Student: One lysine on a helix of this target, a spore coat protein from Bacillota, is met by both chains of an antibody Fv.

The target sequence is: MLTEQEIMNNALKEMLFHEESMAKKYAHLSQQIHDPKLKQMLKEMEQGARNHYNTLTQTMSKFSIV

The starting Fv is: VH: QVQLQQSGPRLVRPSQTLSLTCAISGDSISAGRKHWSWIRQSPSRGLEWLGRTGYYGVWINDYAVSVKSRITVNPDTSRNQFTLQLNSVTPEDTALYYCARVTYGKPPYGFDYWGQGTLVTVSS VL: QSALTQPASVSGSPGQSITISCTGTSSDVGGIIFLSWYQQHPDKAPKVLLYDVSKRPSGVSSRFSGSKSGNTASLTISGLQAEDQADYHCSSHANPFYVVFGGGTKLTVL

Here is the predicted structure of the unmutated complex.
């Protein structure tokens, strides 16, 4: 039997993995793109995913405290 | 069950390239949610993470800022291994080098399996 | 310097409890649910002792426990034994682009 906290923690870890993957993929693609406008857009998308990642880790810290 | 076996030369001349190999048994290098890292240890700097490779549908590498201009980590799926190349070495690169596995996502985050270590000396 | 600060050394007598701290910045440590601890005996590779701040892998004694408060994680060893004499390292995997280690703590059992 999983507690509500365990269910939420598992879901947040899954979301964390997705934000990490997106951040990595945006960063990887931006390094390959020469066009400065597209490169900058991809860097901004990477930063957005990194911000989401940080929000998730802070949220997981709060909800993991039992 | 999972084992990481290191190999490579233990003496490297300054300005040359340090190359080490980490062979994996009991796991696949391309298995999802894993990173394959190189870490070194010296008395002056303790444990220092150097970089890693991970499979996200493509191979993506991350490198420590301190070595980013000189380091390459290469996966080799056919041999189930990954390598470290560190260019333009100096005596400050003398250290005990480890490879290690990390799991990401739902599994525990941390280096759960380590190679045996390779002491690399950089001197003329 | 390391982004994670540990005391250089700690000591204790057999049977006592000791605590080793690991402190970082809020950006590297504020979400430190992915902080791990490693024990390293002389001439051996590090071995994971705790992960996710406080979780023990199978085979690790319950004498080892972990906690955090703010930007500081703590490893506590209760019932100190001679075999606990080793170096202890913390590591944070909270950032998706890099990993950091603490400077390490040498534990001496007197």
């Amino acid at each position: 039997m999983l507690t509500e906290q365990e269910i939420m923690n598992n879901a947040l870890k899954e979301m964390l993995f997705h934000e990490e993957s997106m951040a990595k993929k945006y960063a990887h693609l931006s390094q390959q793109i020469h066009d400065p406008k597209l490169k900058q857009m991809l860097k901004e998308m990477e930063q957005g995913a990194r911000n989401h990642y940080n929000t998730l880790t802070q949220t997981m810290s709060k909800f993991s405290i039992v | 069950q999972v084992q990481l076996q290191q190999s490579g030369p233990r003496l490297v001349r300054p300005s040359q390239t340090l190359s080490l190999t980490c062979a994996i048994s009991g796991d696949s290098i391309s298995a999802g949610r894993k990173h394959w890292s190189w870490i070194r240890q010296s008395p002056s700097r303790g444990l220092e993470w150097l970089g890693r490779t991970g499979y996200y549908g493509v191979w993506i590498n991350d490198y420590a800022v301190s070595v980013k201009s000189r380091i390459t980590v290469n996966p080799d799926t056919s041999r189930n291994q990954f390598t470290l190349q560190l260019n333009s070495v100096t005596p400050e690169d003398t250290a005990l080098y480890y490879c290690a596995r990390v799991t990401y996502g739902k599994p525990p985050y941390g280096f759960d399996y380590w190679g045996q270590g390779t002491l690399v000396t950089v001197s003329s | 310097q390391s982004a994670l600060t540990q005391p250089a050394s700690v000591s204790g007598s057999p049977g006592q409890s000791i605590t080793i701290s690991c402190t970082g910045t809020s950006s590297d440590v504020g979400g430190i649910i992915f902080l791990s601890w490693y024990q390293q005996h002389p001439d051996k590779a590090p071995k994971v002792l705790l992960y996710d701040v406080s979780k023990r892998p199978s085979g690790v004694s319950s004498r080892f426990s972990g906690s955090k408060s703010g930007n500081t994680a703590s490893l506590t060893i209760s019932g100190l034994q001679a075999e606990d004499q080793a170096d202890y390292h913390c590591s944070s995997h909270a950032n998706p682009f890099y990993v950091v280690f603490g400077g390490g703590t040498k534990l001496t059992v007197l």

How does it sit?

Tutor: That lysine is target K24, numbering sequentially along each chain rather than by an antibody scheme. It forms a salt bridge with heavy D62 and touches CDR-H2 and CDR-L3. Every structure and outcome here reflects a computed picture of the interface, not a measurement. Each variant is built on the best design so far, the reference, and compared with it.

Student: What does heavy H35I+G105D do?

Tutor: Heavy H35 in CDR-H1 grazes target E20 and K24, while heavy G105 in CDR-H3 brushes target K13 and F17. Predicted affinity falls. No reliable pose emerges, and neither replacement can be blamed alone.

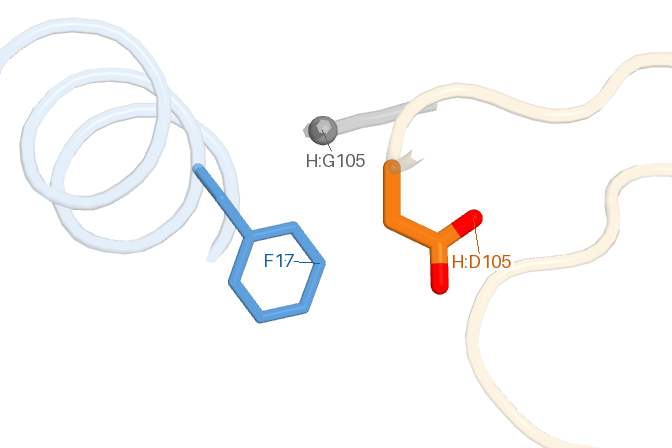
Heavy G105D is laid onto the reference pose near target F17, with the old residue gray, the new orange and the target blue. Each close-up shows one of several predicted models, with close polar atoms joined by dashes; the text follows the consensus of the predictions, so the two can differ.

Student: And heavy Y104H + light F97K?

Tutor: Heavy Y104 in CDR-H3 skims target E20; light F97 in CDR-L3 rests against target A23, K24 and R50. The pair is inferior by the score, and its placement is uncertain. Lysine may be repelled by target K24 and R50, though its effect isn't isolated.

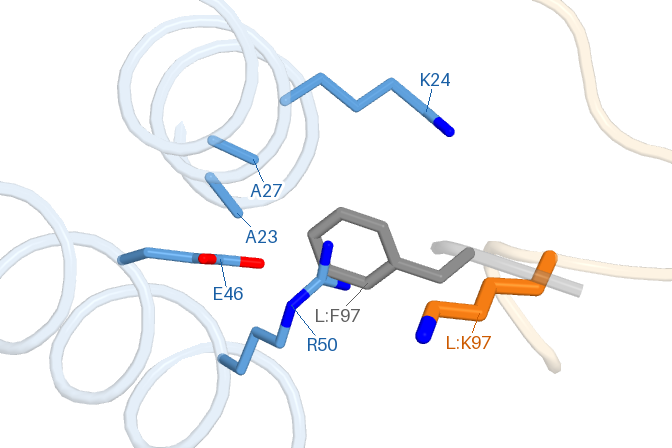
Light F97K is shown with target A23, K24, A27, E46 and R50.

Student: What about light F97V alone, at that same patch?

Tutor: It is predicted to impair binding severely, leaving no dependable pose. Short, branched valine probably loses the ring's reach and offers the nearby charges nothing in return.

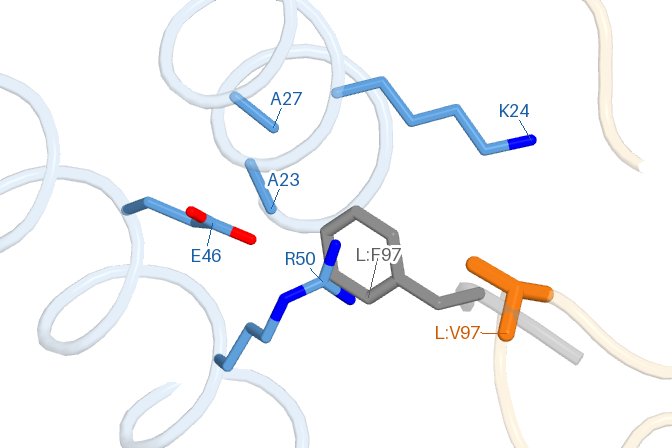
Light F97V appears beside target A23, K24, A27, E46 and R50.

Student: How does heavy R33F + light H93Y fare?

Tutor: Heavy R33 in CDR-H1 pairs with target E14 and leans on F17; light H93 in CDR-L3 just reaches target Y53. Predicted affinity drops, and the geometry is unresolved. Losing the salt bridge is a plausible cause, but either replacement could contribute.

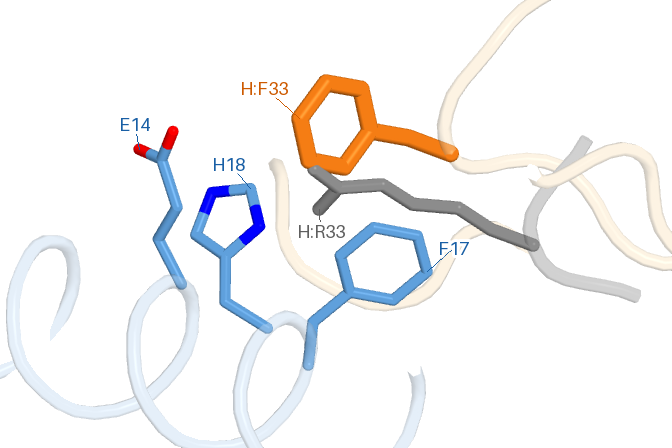
Heavy R33F is drawn with target E14, F17 and H18.

Student: And heavy Y56R?

Tutor: This CDR-H2 tyrosine hydrogen-bonds to target E20 and lies against S21 and K24. The variant is far inferior by the score, so the starting design remains the reference. With no trustworthy pose, I can only infer that the ring's fit and its hydroxyl matter.

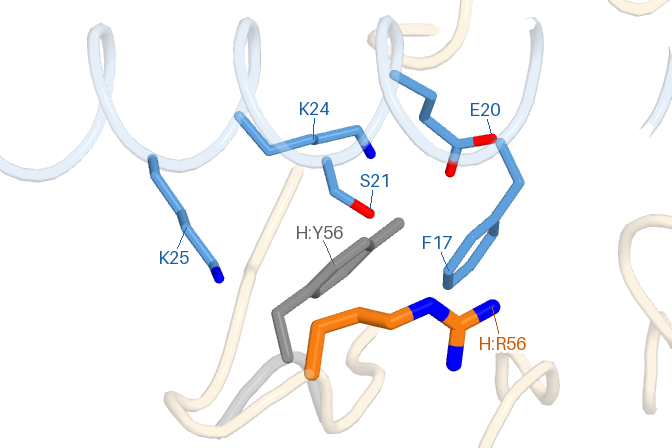
Heavy Y56R is laid onto the reference pose among target F17, E20, S21, K24 and K25.

Student: Light F97D puts an acid where the ring meets target A23, K24 and R50. What follows?

Tutor: Predicted affinity rises, and this becomes the reference. Light D97 forms salt bridges with target K24 and R50. Matching their positive charges apparently pays more than covering them with a ring.

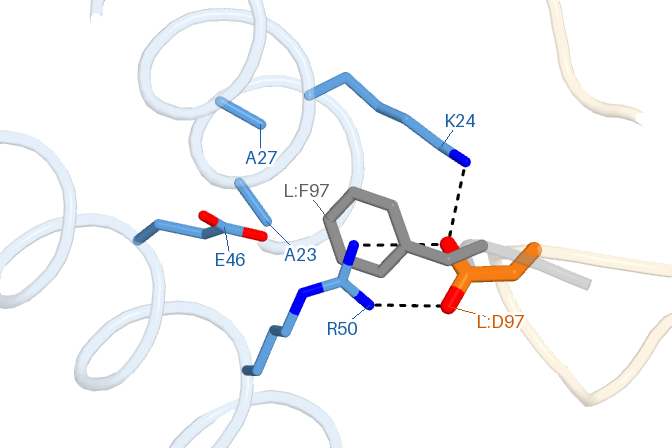
Light F97D is shown with target A23, K24, A27, E46 and R50.

Student: What does heavy I60H do?

Tutor: Heavy I60 in CDR-H2 sits against target K24 and H28. Its replacement is predicted to diminish binding and is dropped. Histidine keeps the K24 contact but loses H28, suggesting that isoleucine's nonpolar shape spans them better.

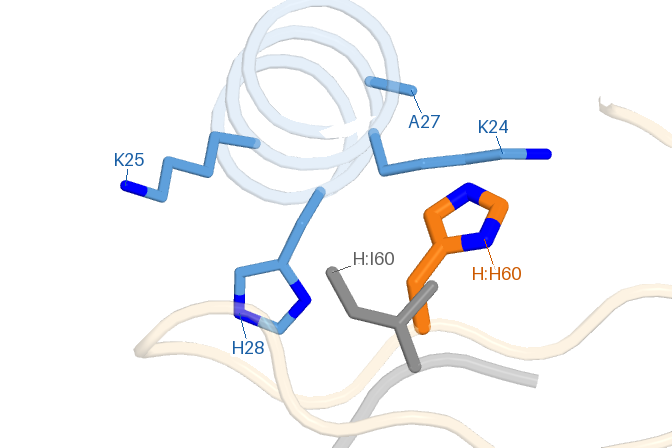
Heavy I60H appears with target K24, K25, A27 and H28.

Student: And heavy G57D, in the same loop?

Tutor: The glycine has no consistent target contact. This variant is predicted to improve binding and becomes the reference. Aspartate settles against target K25 and forms a salt bridge, so the gain likely comes from pairing another positive charge.

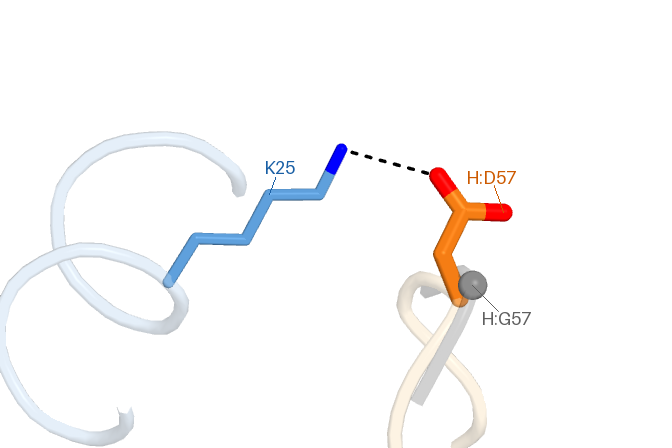
Heavy G57D is drawn beside target K25.

Student: What happens with light D97I, where aspartate bridges target K24 and R50?

Tutor: Predicted affinity falls sharply, with no convincing pose. Isoleucine cannot form those bridges, and like valine it seems a poor substitute for either the acid or the original ring.

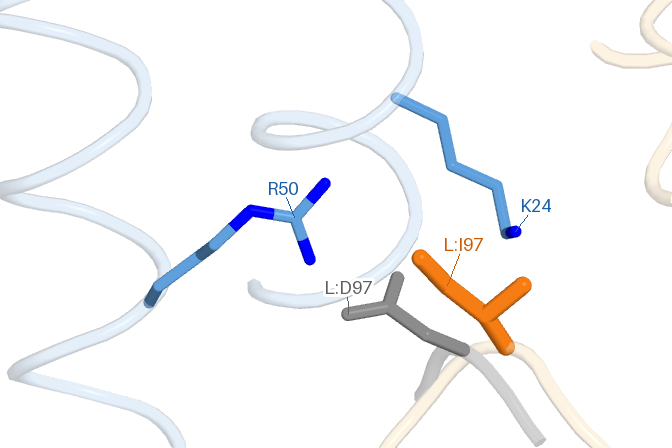
Light D97I is shown with target K24 and R50.

Student: How about heavy Y56W?

Tutor: The tyrosine contacts target E20, S21 and K24, with a hydrogen bond to E20. Tryptophan is inferior by the score. It touches target F17, E20 and S21, losing K24 and the hydrogen bond. Elsewhere, heavy R52 gains a salt bridge to target E20, but heavy I60 leaves target H28 and light I33 leaves target S61. The larger ring may shift the whole interface.

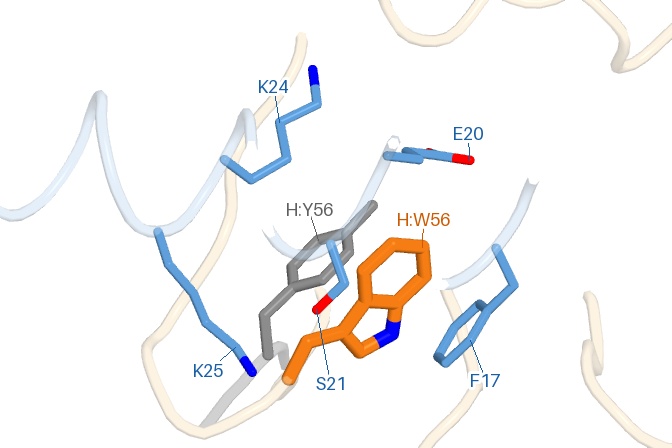
Heavy Y56W appears among target F17, E20, S21, K24 and K25.

Student: And heavy V58Y?

Tutor: This CDR-H2 valine touches target H28. Predicted affinity is about the same, so valine stays. Tyrosine reaches target K25, H28 and L29, but the wider contact brings no evident benefit.

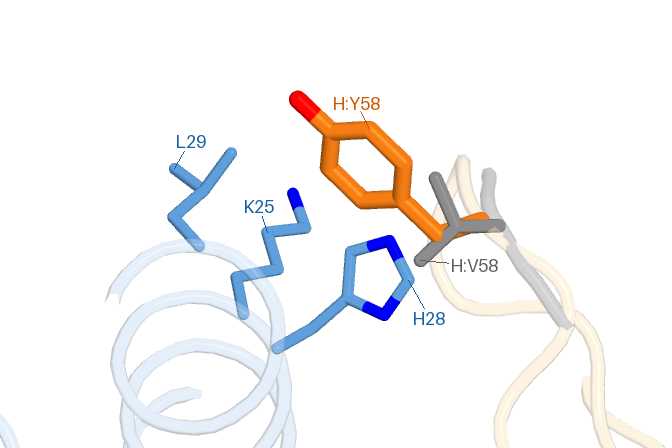
Heavy V58Y is drawn with target K25, H28 and L29.

Student: What does light D52E change?

Tutor: Light D52 in CDR-L2 pairs with target K13 and touches V66. The variant is roughly level by the score and isn't kept. Glutamate retains the salt bridge without the V66 contact, so either acid seems adequate.

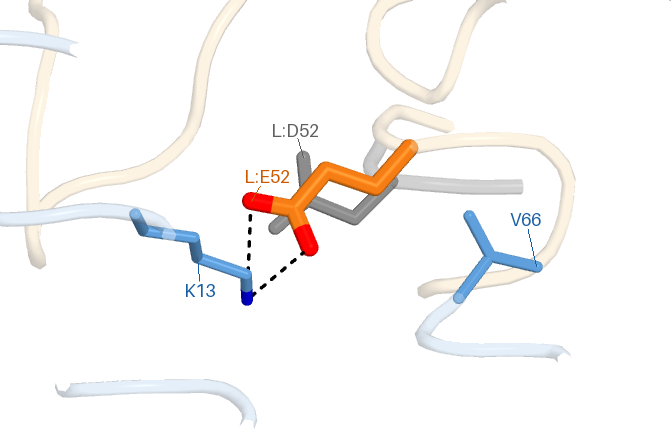
Light D52E is shown with target K13 and V66.

Student: And heavy R52K + light D97T?

Tutor: Heavy R52 in CDR-H2 holds a positive charge near target K24, while light D97 bridges target K24 and R50. Together the replacements are predicted to impair binding greatly, and no clear pose results. Losing the acid is my suspicion, though the heavy replacement may also matter.

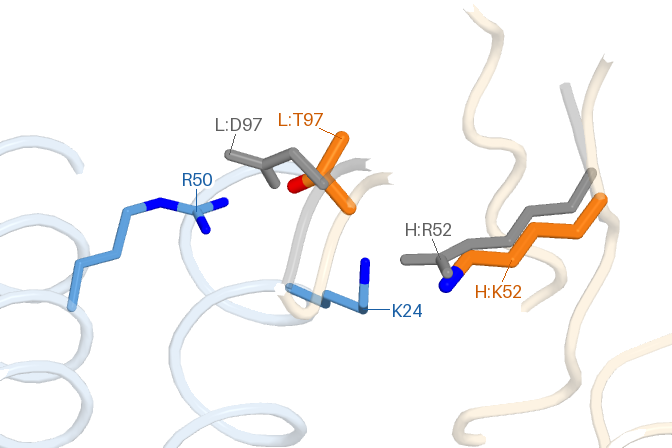
Heavy R52K + light D97T appears with target K24 and R50.

Student: What about light I33L?

Tutor: This CDR-L1 isoleucine lies against target T57, M60 and S61. Predicted binding hardly changes, and the reference stands. Leucine keeps T57 and M60, which may be enough packing here.

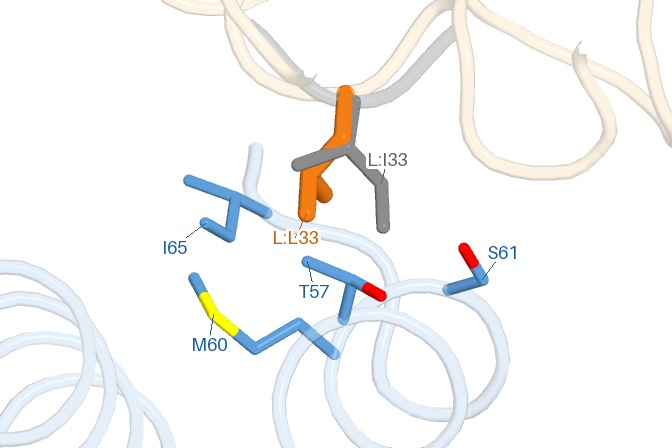
Light I33L is drawn with target T57, M60, S61 and I65.

Student: And light A94V?

Tutor: Light A94 in CDR-L3 makes a backbone hydrogen bond to target Y53. Predicted affinity holds roughly steady, so alanine remains. Valine has no persistent target contact; the contacts don't explain why losing the bond costs so little.

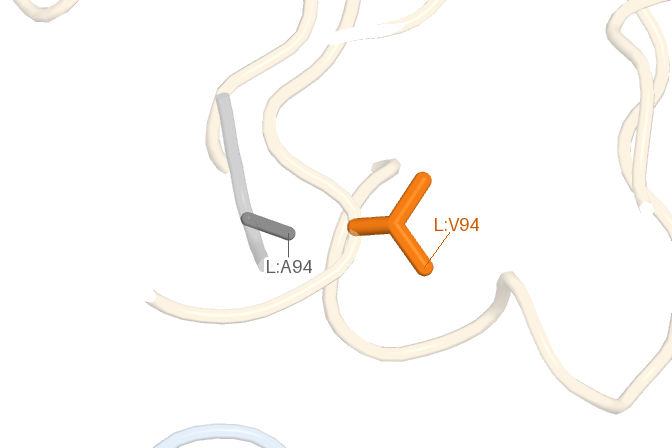
Light A94V is shown with the old binder laid onto the new pose and no target residue close enough to draw.

Student: How does heavy Y104H + light P96M fare?

Tutor: Heavy Y104 now rests on target F17. Light P96 in CDR-L3 touches target E20 and Y53, with a backbone hydrogen bond to K24. The pair is predicted to boost binding and becomes the reference. Those contacts all persist, while heavy H104 adds packing and a hydrogen bond with target E20, and light M96 extends to target A23, K24 and R50. The polar ring, the longer flexible side chain, or both could be responsible.

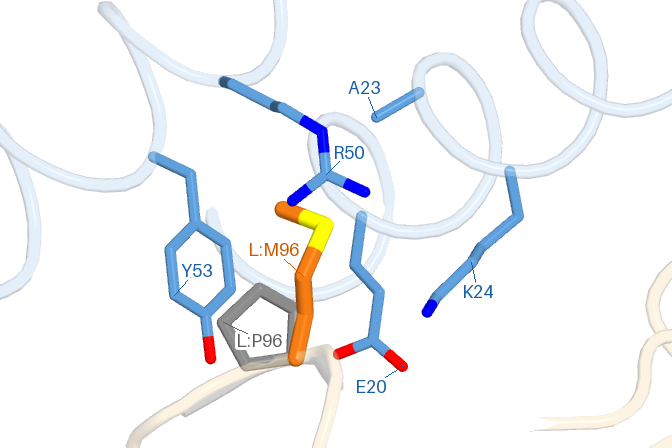
Light P96M appears with target E20, A23, K24, R50 and Y53.

Student: Which design is best overall?

Tutor: The one carrying heavy G57D+Y104H and light P96M+F97D. It is far superior to the start by the score, with moderate confidence in its predicted interface.

Its sequence is: VH: QVQLQQSGPRLVRPSQTLSLTCAISGDSISAGRKHWSWIRQSPSRGLEWLGRTGYYDVWINDYAVSVKSRITVNPDTSRNQFTLQLNSVTPEDTALYYCARVTHGKPPYGFDYWGQGTLVTVSS VL: QSALTQPASVSGSPGQSITISCTGTSSDVGGIIFLSWYQQHPDKAPKVLLYDVSKRPSGVSSRFSGSKSGNTASLTISGLQAEDQADYHCSSHANMDYVVFGGGTKLTVL

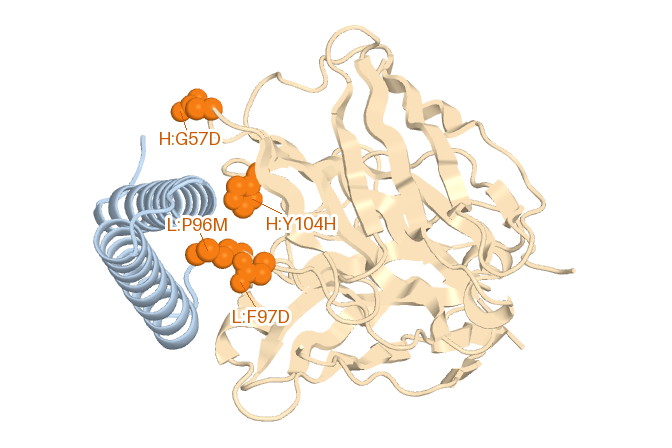
The whole final complex shows the target in pale blue and the binder in pale orange, with side chains that differ from the start as orange spheres.

Student: So what does this target want from a binder?

Tutor: The predictions favor acids facing its basic residues: light D97 for target K24 and R50, and heavy D57 for target K25, alongside the existing bridge from heavy D62 to target K24. They favor tyrosine at heavy 56, bonding to target E20, and isoleucine at heavy 60, spanning target K24 and H28. Histidine at heavy 104 and methionine at light 96 are supported as a pair. Keeping heavy R33 opposite target E14 looks sensible, though it is never tested alone.

Heavy 58 and light 33, 52 and 94 tolerate the replacements tried without predicted gain. The predictions argue against histidine at heavy 60 and tryptophan at heavy 56, and most strongly against arginine at heavy 56 or uncharged, beta-branched side chains at light 97.